# Editing a minibinder against an ACT domain-containing protein

The target was an ACT domain-containing protein from *Anaerococcus murdochii*.

Target sequence: MDKNPIVGMSDVGEFTSFKITEYLMNRKVGYIKNVLDIFQYMHIPVEHIPTSIDSISILVRSEYLEDSSKKSSIVNAINNSFDLDELVVRDFLKSIAIVGEGLKDQMTTALYIISDVLNQNQIKIEYIIQGASNNSLFILINKKDEKLCLKSLYKAIYEDKVLDK

Starting binder sequence: GPDVELDAVADVDEDGKKTLHVLVLLDEDSALTDDELAAEALAQTRDRLRANGLLTPRPYRDAVDYVRALVAPGNFVFSIPSDN

This is the structural model for those sequences.
């Protein structure tokens, strides 16, 4: 059908994730609000909030956590506010934005190719977020894999033209 | 490694119109400023345009502001169409 739906790919920032796991979280009204209240009180913008039945990840730009006491304060506030089963803090996440208006109609094909390329290069996808406008895909990977990720996608898309029909 | 690693491939449509797709990878340990990194990326892009027979002054000038906006976040891919 259409040619390559991707217009651009770029590093759009470094993130830290706070993953909270608590038994029966999905049955607790206002849980997400109560987590977000901590970040609001600390004046830290939250950019992505992927959820599961018993877990939530809060993704914030690492630049807002340069003061080492802020990360510790957030961890302490979470531990004091919830009877959680697990809290995992992950640094060194890079967000790769993949954008194009054609993704509105071809997201499934694009995701298939991107996933295949990353799998062949043994790059672990830590988070994947489809942008709300449906014209973007955000793939979060470990910072150490960023250059290999962009090189591999560039080769597949522009050299090997795997998205051209 | 180098302050700017750059790769480029030319794409040609059925009418013979060319587009250069450029990958830019920046060394996170570089001592260069963002302006210096952008200037180096643009210089290498110009060399690749010449090598592919794509010396197209207007599209290249339009790319200058685009590259300067992208270098601050880090690594990126962009495209330059020919004037034809």
């Amino acid at each position: 059908m259409d040619k390559n739906p991707i217009v651009g790919m770029s590093d759009v920032g470094e993130f830290t994730s706070f993953k909270i796991t608590e038994y029966l979280m999905n049955r607790k009204v206002g849980y997400i609000k109560n987590v977000l209240d901590i970040f609001q009180y600390m004046h830290i913008p939250v950019e992505h909030i992927p959820t599961s039945i018993d877990s939530i990840s809060i993704l914030v730009r690492s630049e807002y956590l340069e003061d080492s006491s802020k990360k510790s304060s957030i961890v302490n506030a979470i531990n004091n506010s919830f009877d959680l089963d697990e809290l995992v803090v992950r640094d060194f996440l890079k967000s790769i934005a993949i954008v194009g208006e054609g993704l509105k109609d071809q997201m499934t094909t694009a995701l298939y190719i991107i996933s295949d390329v990353l799998n062949q290069n043994q790059i672990k996808i830590e988070y994947i977020i489809q942008g709300a406008s449906n014209n973007s895909l955000f793939i979060l990977i470990n910072k150490k894999d960023e250059k290999l990720c962009l090189k591999s996608l560039y080769k597949a898309i522009y050299e090997d033209k795997v998205l051209d029909k | 490694g180098p302050d700017v690693e750059l790769d480029a491939v030319a794409d040609v449509d059925e009418d013979g119109k060319k587009t250069l797709h450029v990958l830019v990878l920046l060394d996170e340990d570089s001592a260069l400023t963002d302006d210096e990194l952008a200037a180096e990326a643009l210089a290498q892009t110009r060399d690749r345009l010449r090598a592919n027979g794509l010396l197209t002054p207007r599209p290249y000038r339009d790319a200058v502001d685009y590259v300067r906006a992208l270098v601050a976040p880090g690594n990126f891919v962009f495209s330059i169409p020919s004037d034809n």

All structures and effects on binding described here were computed, and none was tested by experiment.

## Variant 1: D7H, V9W, L23M, E28V

With D7H, V9W, L23M and E28V, predicted binding fell far below that of the starting design. Originally, the binder's strand residues Asp7 and Val9 lay against target Tyr154 and Tyr158, respectively, while its Leu23 covered target Leu150, Lys151 and Tyr154. Binder loop residue Glu28 only grazed target Lys147. Tryptophan may have been too bulky to replace valine, but the variant could not be placed reliably, leaving the cause unknown.

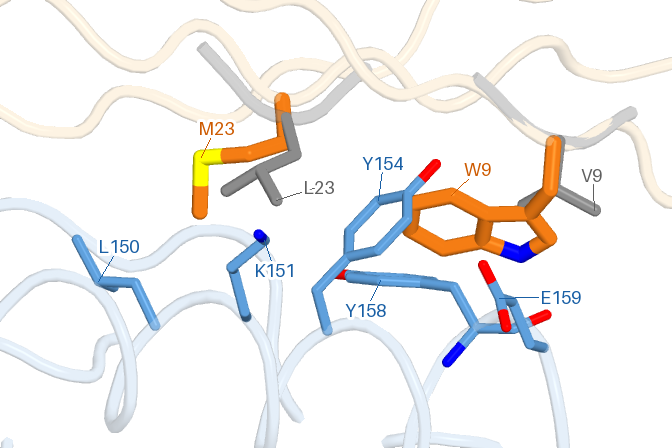
L23M and V9W overlaid on the earlier pose, with old side chains gray, new ones orange and target residues, including Leu150, Tyr154 and Tyr158, blue. Throughout, dashed lines are the polar contacts of just the one model drawn; the description keeps to bonds found in a majority of the models.

## Variant 2: D7E, P73A, N75I, F76K

Combining D7E, P73A, N75I and F76K was expected to hurt greatly. The binder's loop residue Asn75 had hydrogen-bonded to target Glu146, and its Phe76, on the third strand, had rested against target Ser10. Isoleucine has no polar side-chain group, and lysine replaces a flat ring with a flexible, charged chain. Either could have mattered, but no dependable complex emerged to show it.

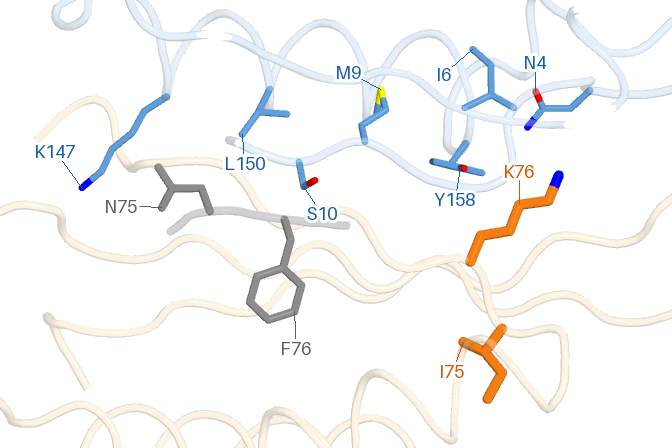
F76K and N75I overlaid on the earlier pose, with target Met9, Ser10, Lys147 and Leu150.

## Variant 3: V9P, V22L, N75I, V77A

The variant carrying V9P, V22L, N75I and V77A came out far behind in the prediction. Binder Val77 had paired its backbone with target Met9 while nestling among Met9, Tyr154 and Tyr158. Alanine would fill less of that hydrophobic space, and proline could distort the binder's first strand. Both are inferences, since the new binding position was uncertain.

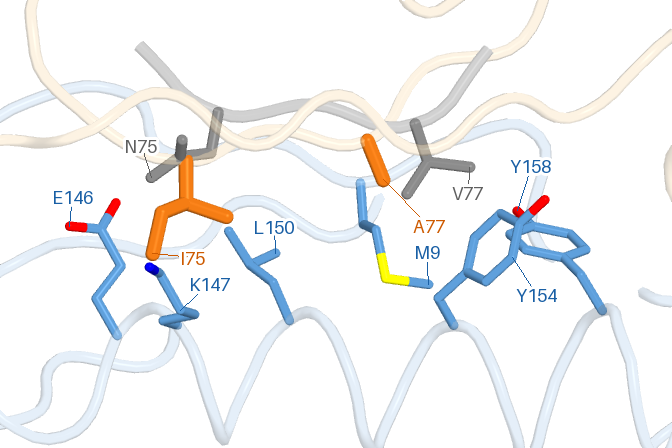
N75I and V77A with target Met9, Glu146, Tyr154 and Tyr158.

## Variant 4: E5D, D11W, P73R, N75V

Predicted binding was sharply reduced by E5D, D11W, P73R and N75V. On the binder's first strand, Glu5 and Asp11 had formed salt bridges with target Lys151 and Lys161, respectively. Shortening one acid and replacing the other with tryptophan might have disrupted those pairings, though the modelled complex was too doubtful to reveal new contacts.

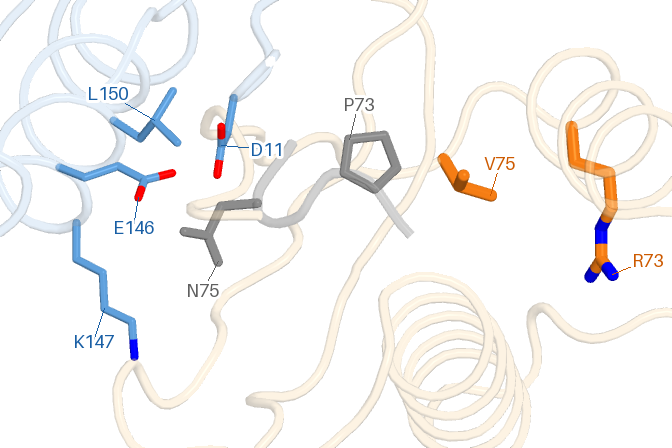
N75V and P73R overlaid on the earlier pose, with target Asp11, Glu146, Lys147 and Leu150.

## Variant 5: V9P, L70H, N75D

Together, V9P, L70H and N75D were expected to hurt badly, so the starting sequence remained the best design so far. Binder Val9 had shared a backbone hydrogen bond with target Tyr154. Proline lacks an amide hydrogen and fits poorly in most strands, which makes it a plausible culprit here as in variant 3. Without a trustworthy structure or a separate test, it remained only a suspect.

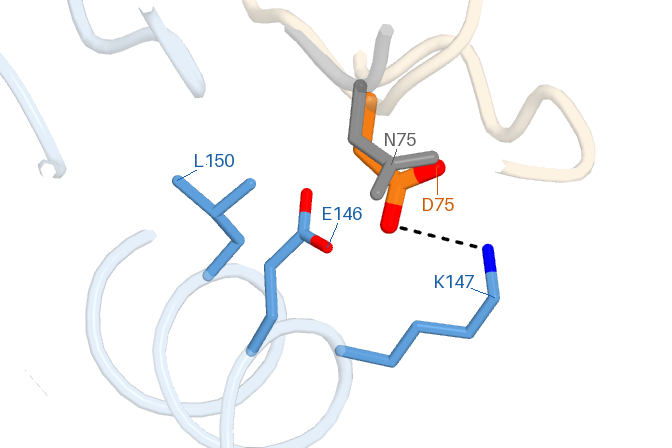
N75D with target Glu146, Lys147 and Leu150.

## Variant 6: D62A, N75D, D83P

With D62A, N75D and D83P, predicted binding improved, and all three edits were carried forward. Binder Asp75 kept the backbone pairing with target Asp11 and gained a salt bridge to target Lys147. It gave up asparagine's hydrogen bond to target Glu146 and brought negative charge close to both Glu146 and Asp11. Binder Leu25 also lost touch with target Lys147.

The salt bridge may have outweighed these costs. Binder positions 62, in a helix, and 83, in a loop, had no lasting target contact before or after, but indirect contributions could not be excluded.

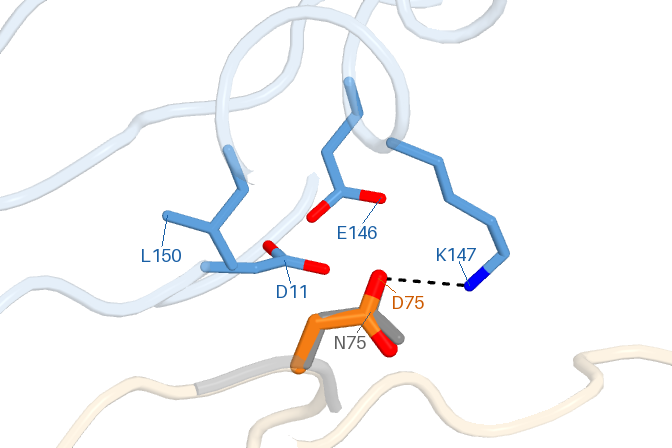
N75D with target Asp11, Glu146, Lys147 and Leu150.

## Variant 7: D7H, T56D, P73A, V77A

Adding D7H, T56D, P73A and V77A left the design far behind variant 6 in the prediction. Binder Ala77 still paired with target Met9 but no longer reached Leu150, Tyr154 or Tyr158, and binder Ala73 lost proline's contact with target Val12. Binder His7 stayed against target Tyr154 and removed a like-charge pairing with Glu159. Any electrostatic relief was apparently smaller than the cost of the lost hydrophobic packing.

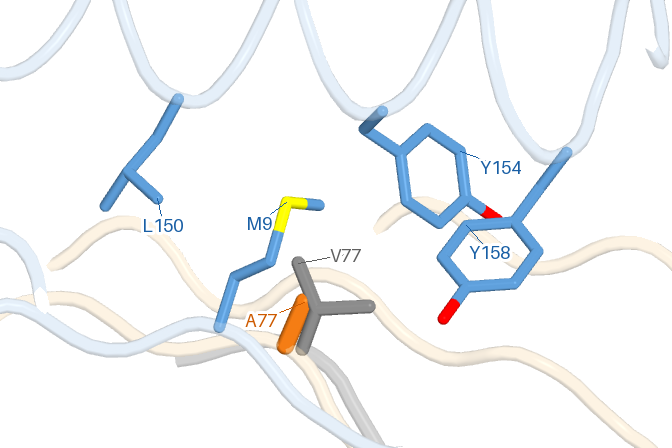
V77A with target Met9, Leu150, Tyr154 and Tyr158.

## Variant 8: A8R, D11E, L26V, P73A

The edits A8R, D11E, L26V and P73A greatly reduced predicted binding. In variant 6, binder Leu26 had made a backbone hydrogen bond to target Lys147, and binder Pro73 had leaned on target Val12. Alanine could have loosened that loop, while arginine might have crowded the spot where binder Ala8 skimmed target Tyr154. No reliable arrangement was found to test either idea.

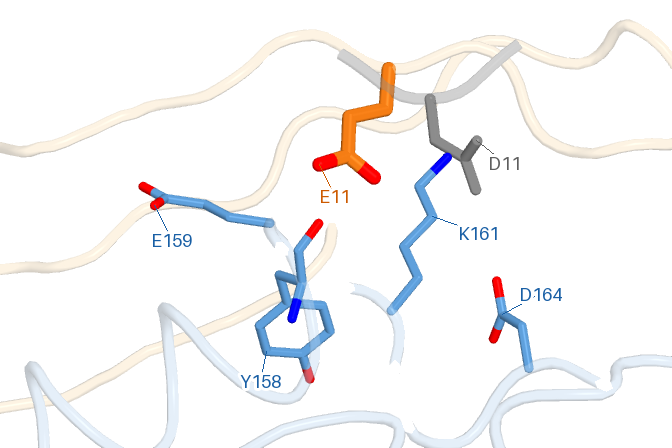
D11E with target Tyr158, Glu159, Lys161 and Asp164.

## Variant 9: D11E, E28W, R61E, L70H

The combination of D11E, E28W, R61E and L70H came out ahead in the prediction and became the best design so far. Where binder Glu28 had only brushed target Lys143, Trp28 lay against Lys94, Lys143 and Glu146. A broad indole ring can cover the hydrocarbon stems of such charged residues, which may explain the gain, although the edit was not isolated.

Binder Glu11 touched target Lys161 without the former salt bridge and stayed near target Asp164. In the binder's second helix, Glu61 made no persistent contact and His70 grazed target Ser10. Elsewhere, binder Leu25 regained target Lys147, binder Pro83 met target Val7, and the charge of binder Asp75 was no longer close to that of target Asp11.

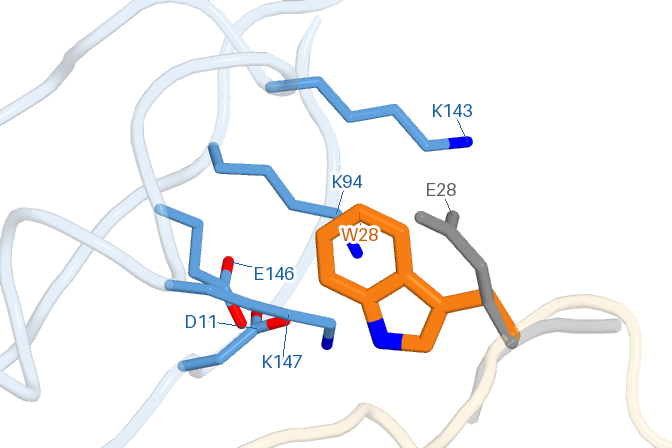
E28W with target Lys94, Lys143, Glu146 and Lys147.

## Variant 10: W28E, P73R, D75N, P83D

Relative to variant 9, W28E, P73R, D75N and P83D were expected to hurt. The binder's Glu28 and Asp83 lost the contacts that tryptophan and proline had made, and its Arg73 only skimmed the target. Binder Asn75 recovered the hydrogen bond to target Glu146 but surrendered the salt bridge to Lys147. These loop losses probably outweighed that bond and a new backbone hydrogen bond between binder Ala8 and target Tyr154.

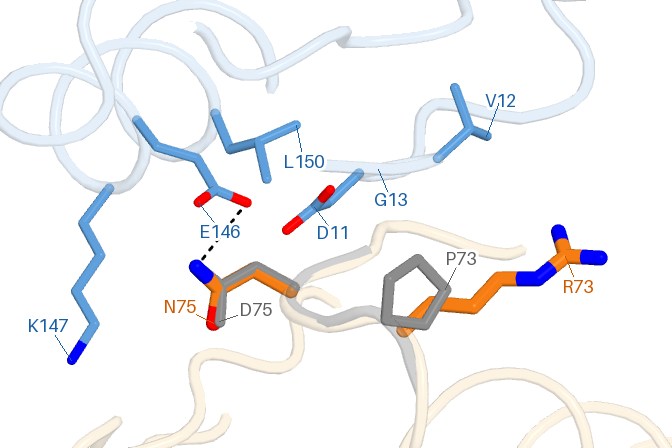
D75N and P73R with target Asp11, Val12, Glu146 and Lys147.

## Variant 11: P59A, P73A, D75T, V77A

Predicted binding dropped steeply with P59A, P73A, D75T and V77A. Binder Thr75 touched target Leu150 but lacked the salt bridge, while binder Ala77 lost valine's packing against target Met9, Tyr154 and Tyr158. Both positions kept their backbone hydrogen bonds, and binder Ala73 still reached target Val12. This suggested that backbone pairing needed support from the side chains at 75 and 77.

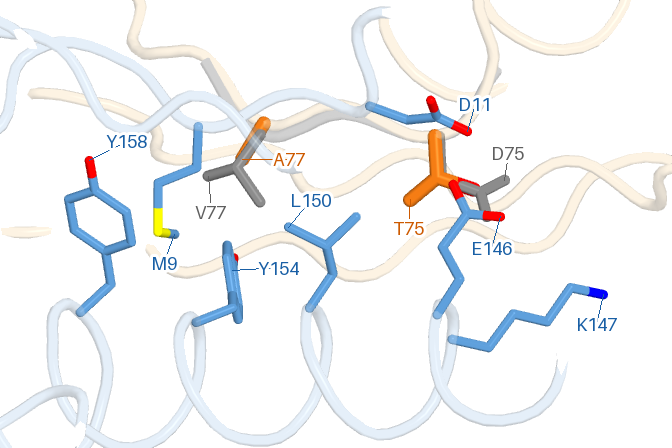
D75T and V77A with target Met9, Lys147, Leu150, Tyr154 and Tyr158.

## Variant 12: E11L, L25M, V77Y

Introducing E11L, L25M and V77Y was expected to hurt severely. Binder Glu11 had contacted target Lys161, and binder Leu25 had lain along target Lys147 and Lys151. Tyrosine may have overfilled the hydrophobic site occupied by binder Val77, just as alanine seemed to underfill it. The variant had no convincing placement, so the clash remained conjecture.

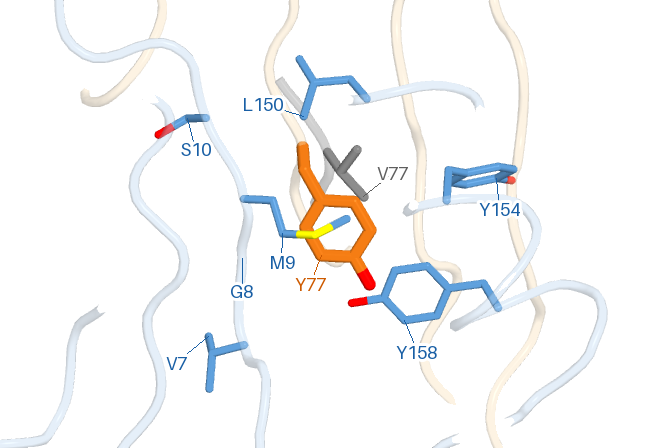
V77Y overlaid on the earlier pose, with target Met9, Leu150, Tyr154 and Tyr158.

## Variant 13: W28E, P73A, D75I, P83S

With W28E, P73A, D75I and P83S, the design finished far behind variant 9 in the prediction. Binder Ile75 sat against target Glu146, Lys147 and Leu150 but lost both the salt bridge and the backbone pairing with target Asp11. Binder Glu28 traded tryptophan's packing for its own salt bridge to Lys147, which evidently did not compensate. The binder's Leu23, Leu26 and residue 83 also lost their interactions with target Leu150, Lys147 and Val7, respectively, suggesting a wider disturbance.

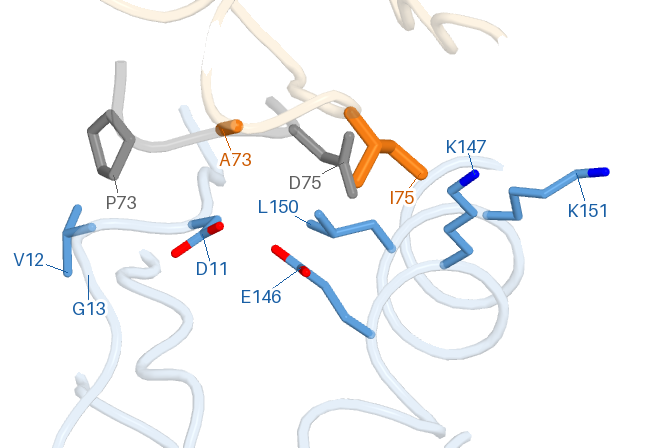
D75I and P73A with target Asp11, Val12, Glu146, Lys147 and Leu150.

## Variant 14: D7E, L25K, F76D, P83L

The set D7E, L25K, F76D and P83L strongly reduced predicted binding. Lysine at binder position 25 would bring positive charge to where leucine had met target Lys147 and Lys151, and aspartate at 76 would remove the ring beside target Ser10. Repulsion and lost packing were both plausible, but the variant's own contacts could not be established.

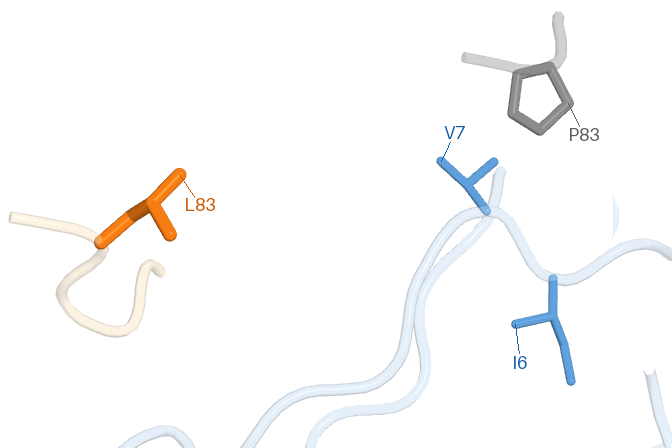
P83L overlaid on the earlier pose, with target Ile6 and Val7.

## Variant 15: A8F, V22K, W28R

A8F, V22K and W28R were together expected to hurt a great deal. Replacing binder Trp28 with arginine would put positive charge near target Lys94 and Lys143. The binder's strand residues Ala8 and Val22 had made only glancing contact with target Tyr154, so those edits might instead have disturbed its own fold. The complex was too uncertain to separate these explanations.

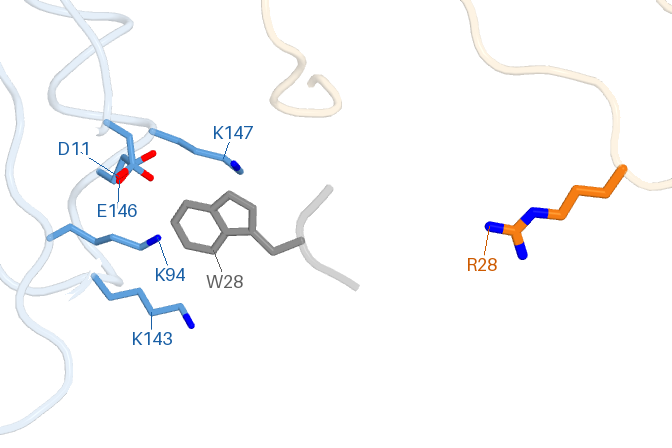
W28R overlaid on the earlier pose, with target Lys94, Lys143 and Glu146.

## Variant 16: Y66V, G74P, D75N, S82T

With Y66V, G74P, D75N and S82T, predicted binding was much reduced. Binder Asn75 again exchanged the salt bridge to target Lys147 for a hydrogen bond to Glu146, and binder Pro83 left target Val7. Meanwhile, the binder's Pro74 and Leu25 gained contacts with target Asp11 and Leu150, respectively. These shifts did not fully explain so large a drop. Shrinking helix residue Tyr66 or stiffening the loop at Gly74 may have strained the binder itself.

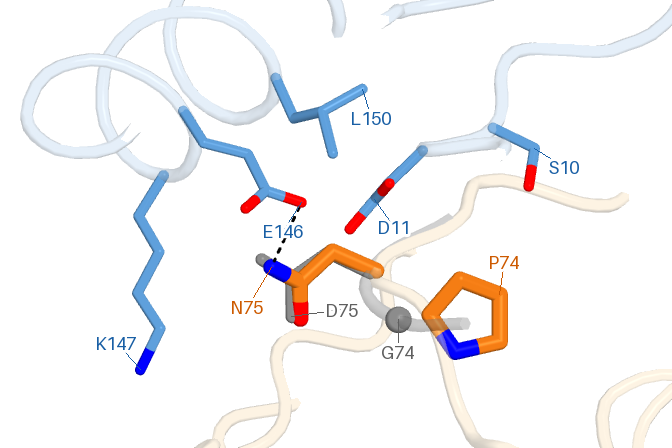
D75N and G74P with target Asp11, Glu146 and Lys147.

## The final design and what the target wants

Variant 9 was the best overall, far ahead of the starting design in predicted binding. It carried D11E, E28W, R61E, D62A, L70H, N75D and D83P.

Final binder sequence: GPDVELDAVAEVDEDGKKTLHVLVLLDWDSALTDDELAAEALAQTRDRLRANGLLTPRPYEAAVDYVRAHVAPGDFVFSIPSPN

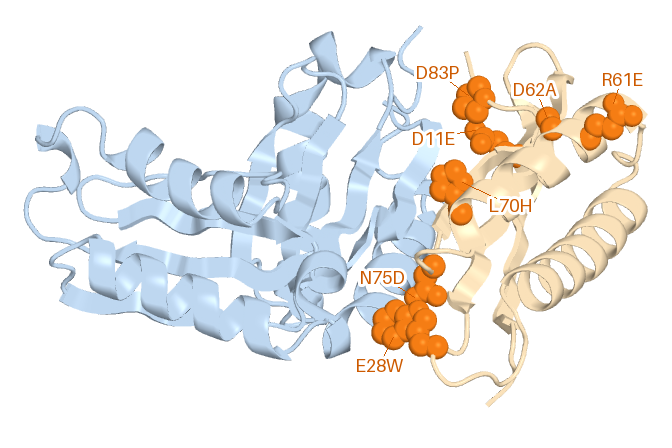
The final complex, with the target pale blue, the binder pale orange and side chains that differ from the start as orange spheres.

The predictions favored keeping the hydrophobic core on the binder's strands. Val77 paired with target Met9 and fitted against Tyr154 and Tyr158, with binder Phe76 alongside on target Ser10. The binder's Val9 and His21 engaged the same tyrosines, while its Leu23 and Leu25 covered the target helix from Lys147 to Tyr154.

Around that core, they favored acids that reached target lysines, with Glu5 at Lys151 and Asp75 at Lys147, the latter also pairing its backbone with target Asp11. The preferred binder loops offered a large aromatic at 28 for target Lys94, Lys143 and Glu146, and prolines at 73 and 83 for target Val12 and Val7.

They disfavored variants with alanine or tyrosine at binder position 77, proline or tryptophan at 9, positive charge at 25 or 28, a beta-branched residue at 75, or a replacement for Pro73. Because every variant combined several edits, these preferences are inferences about the individual positions.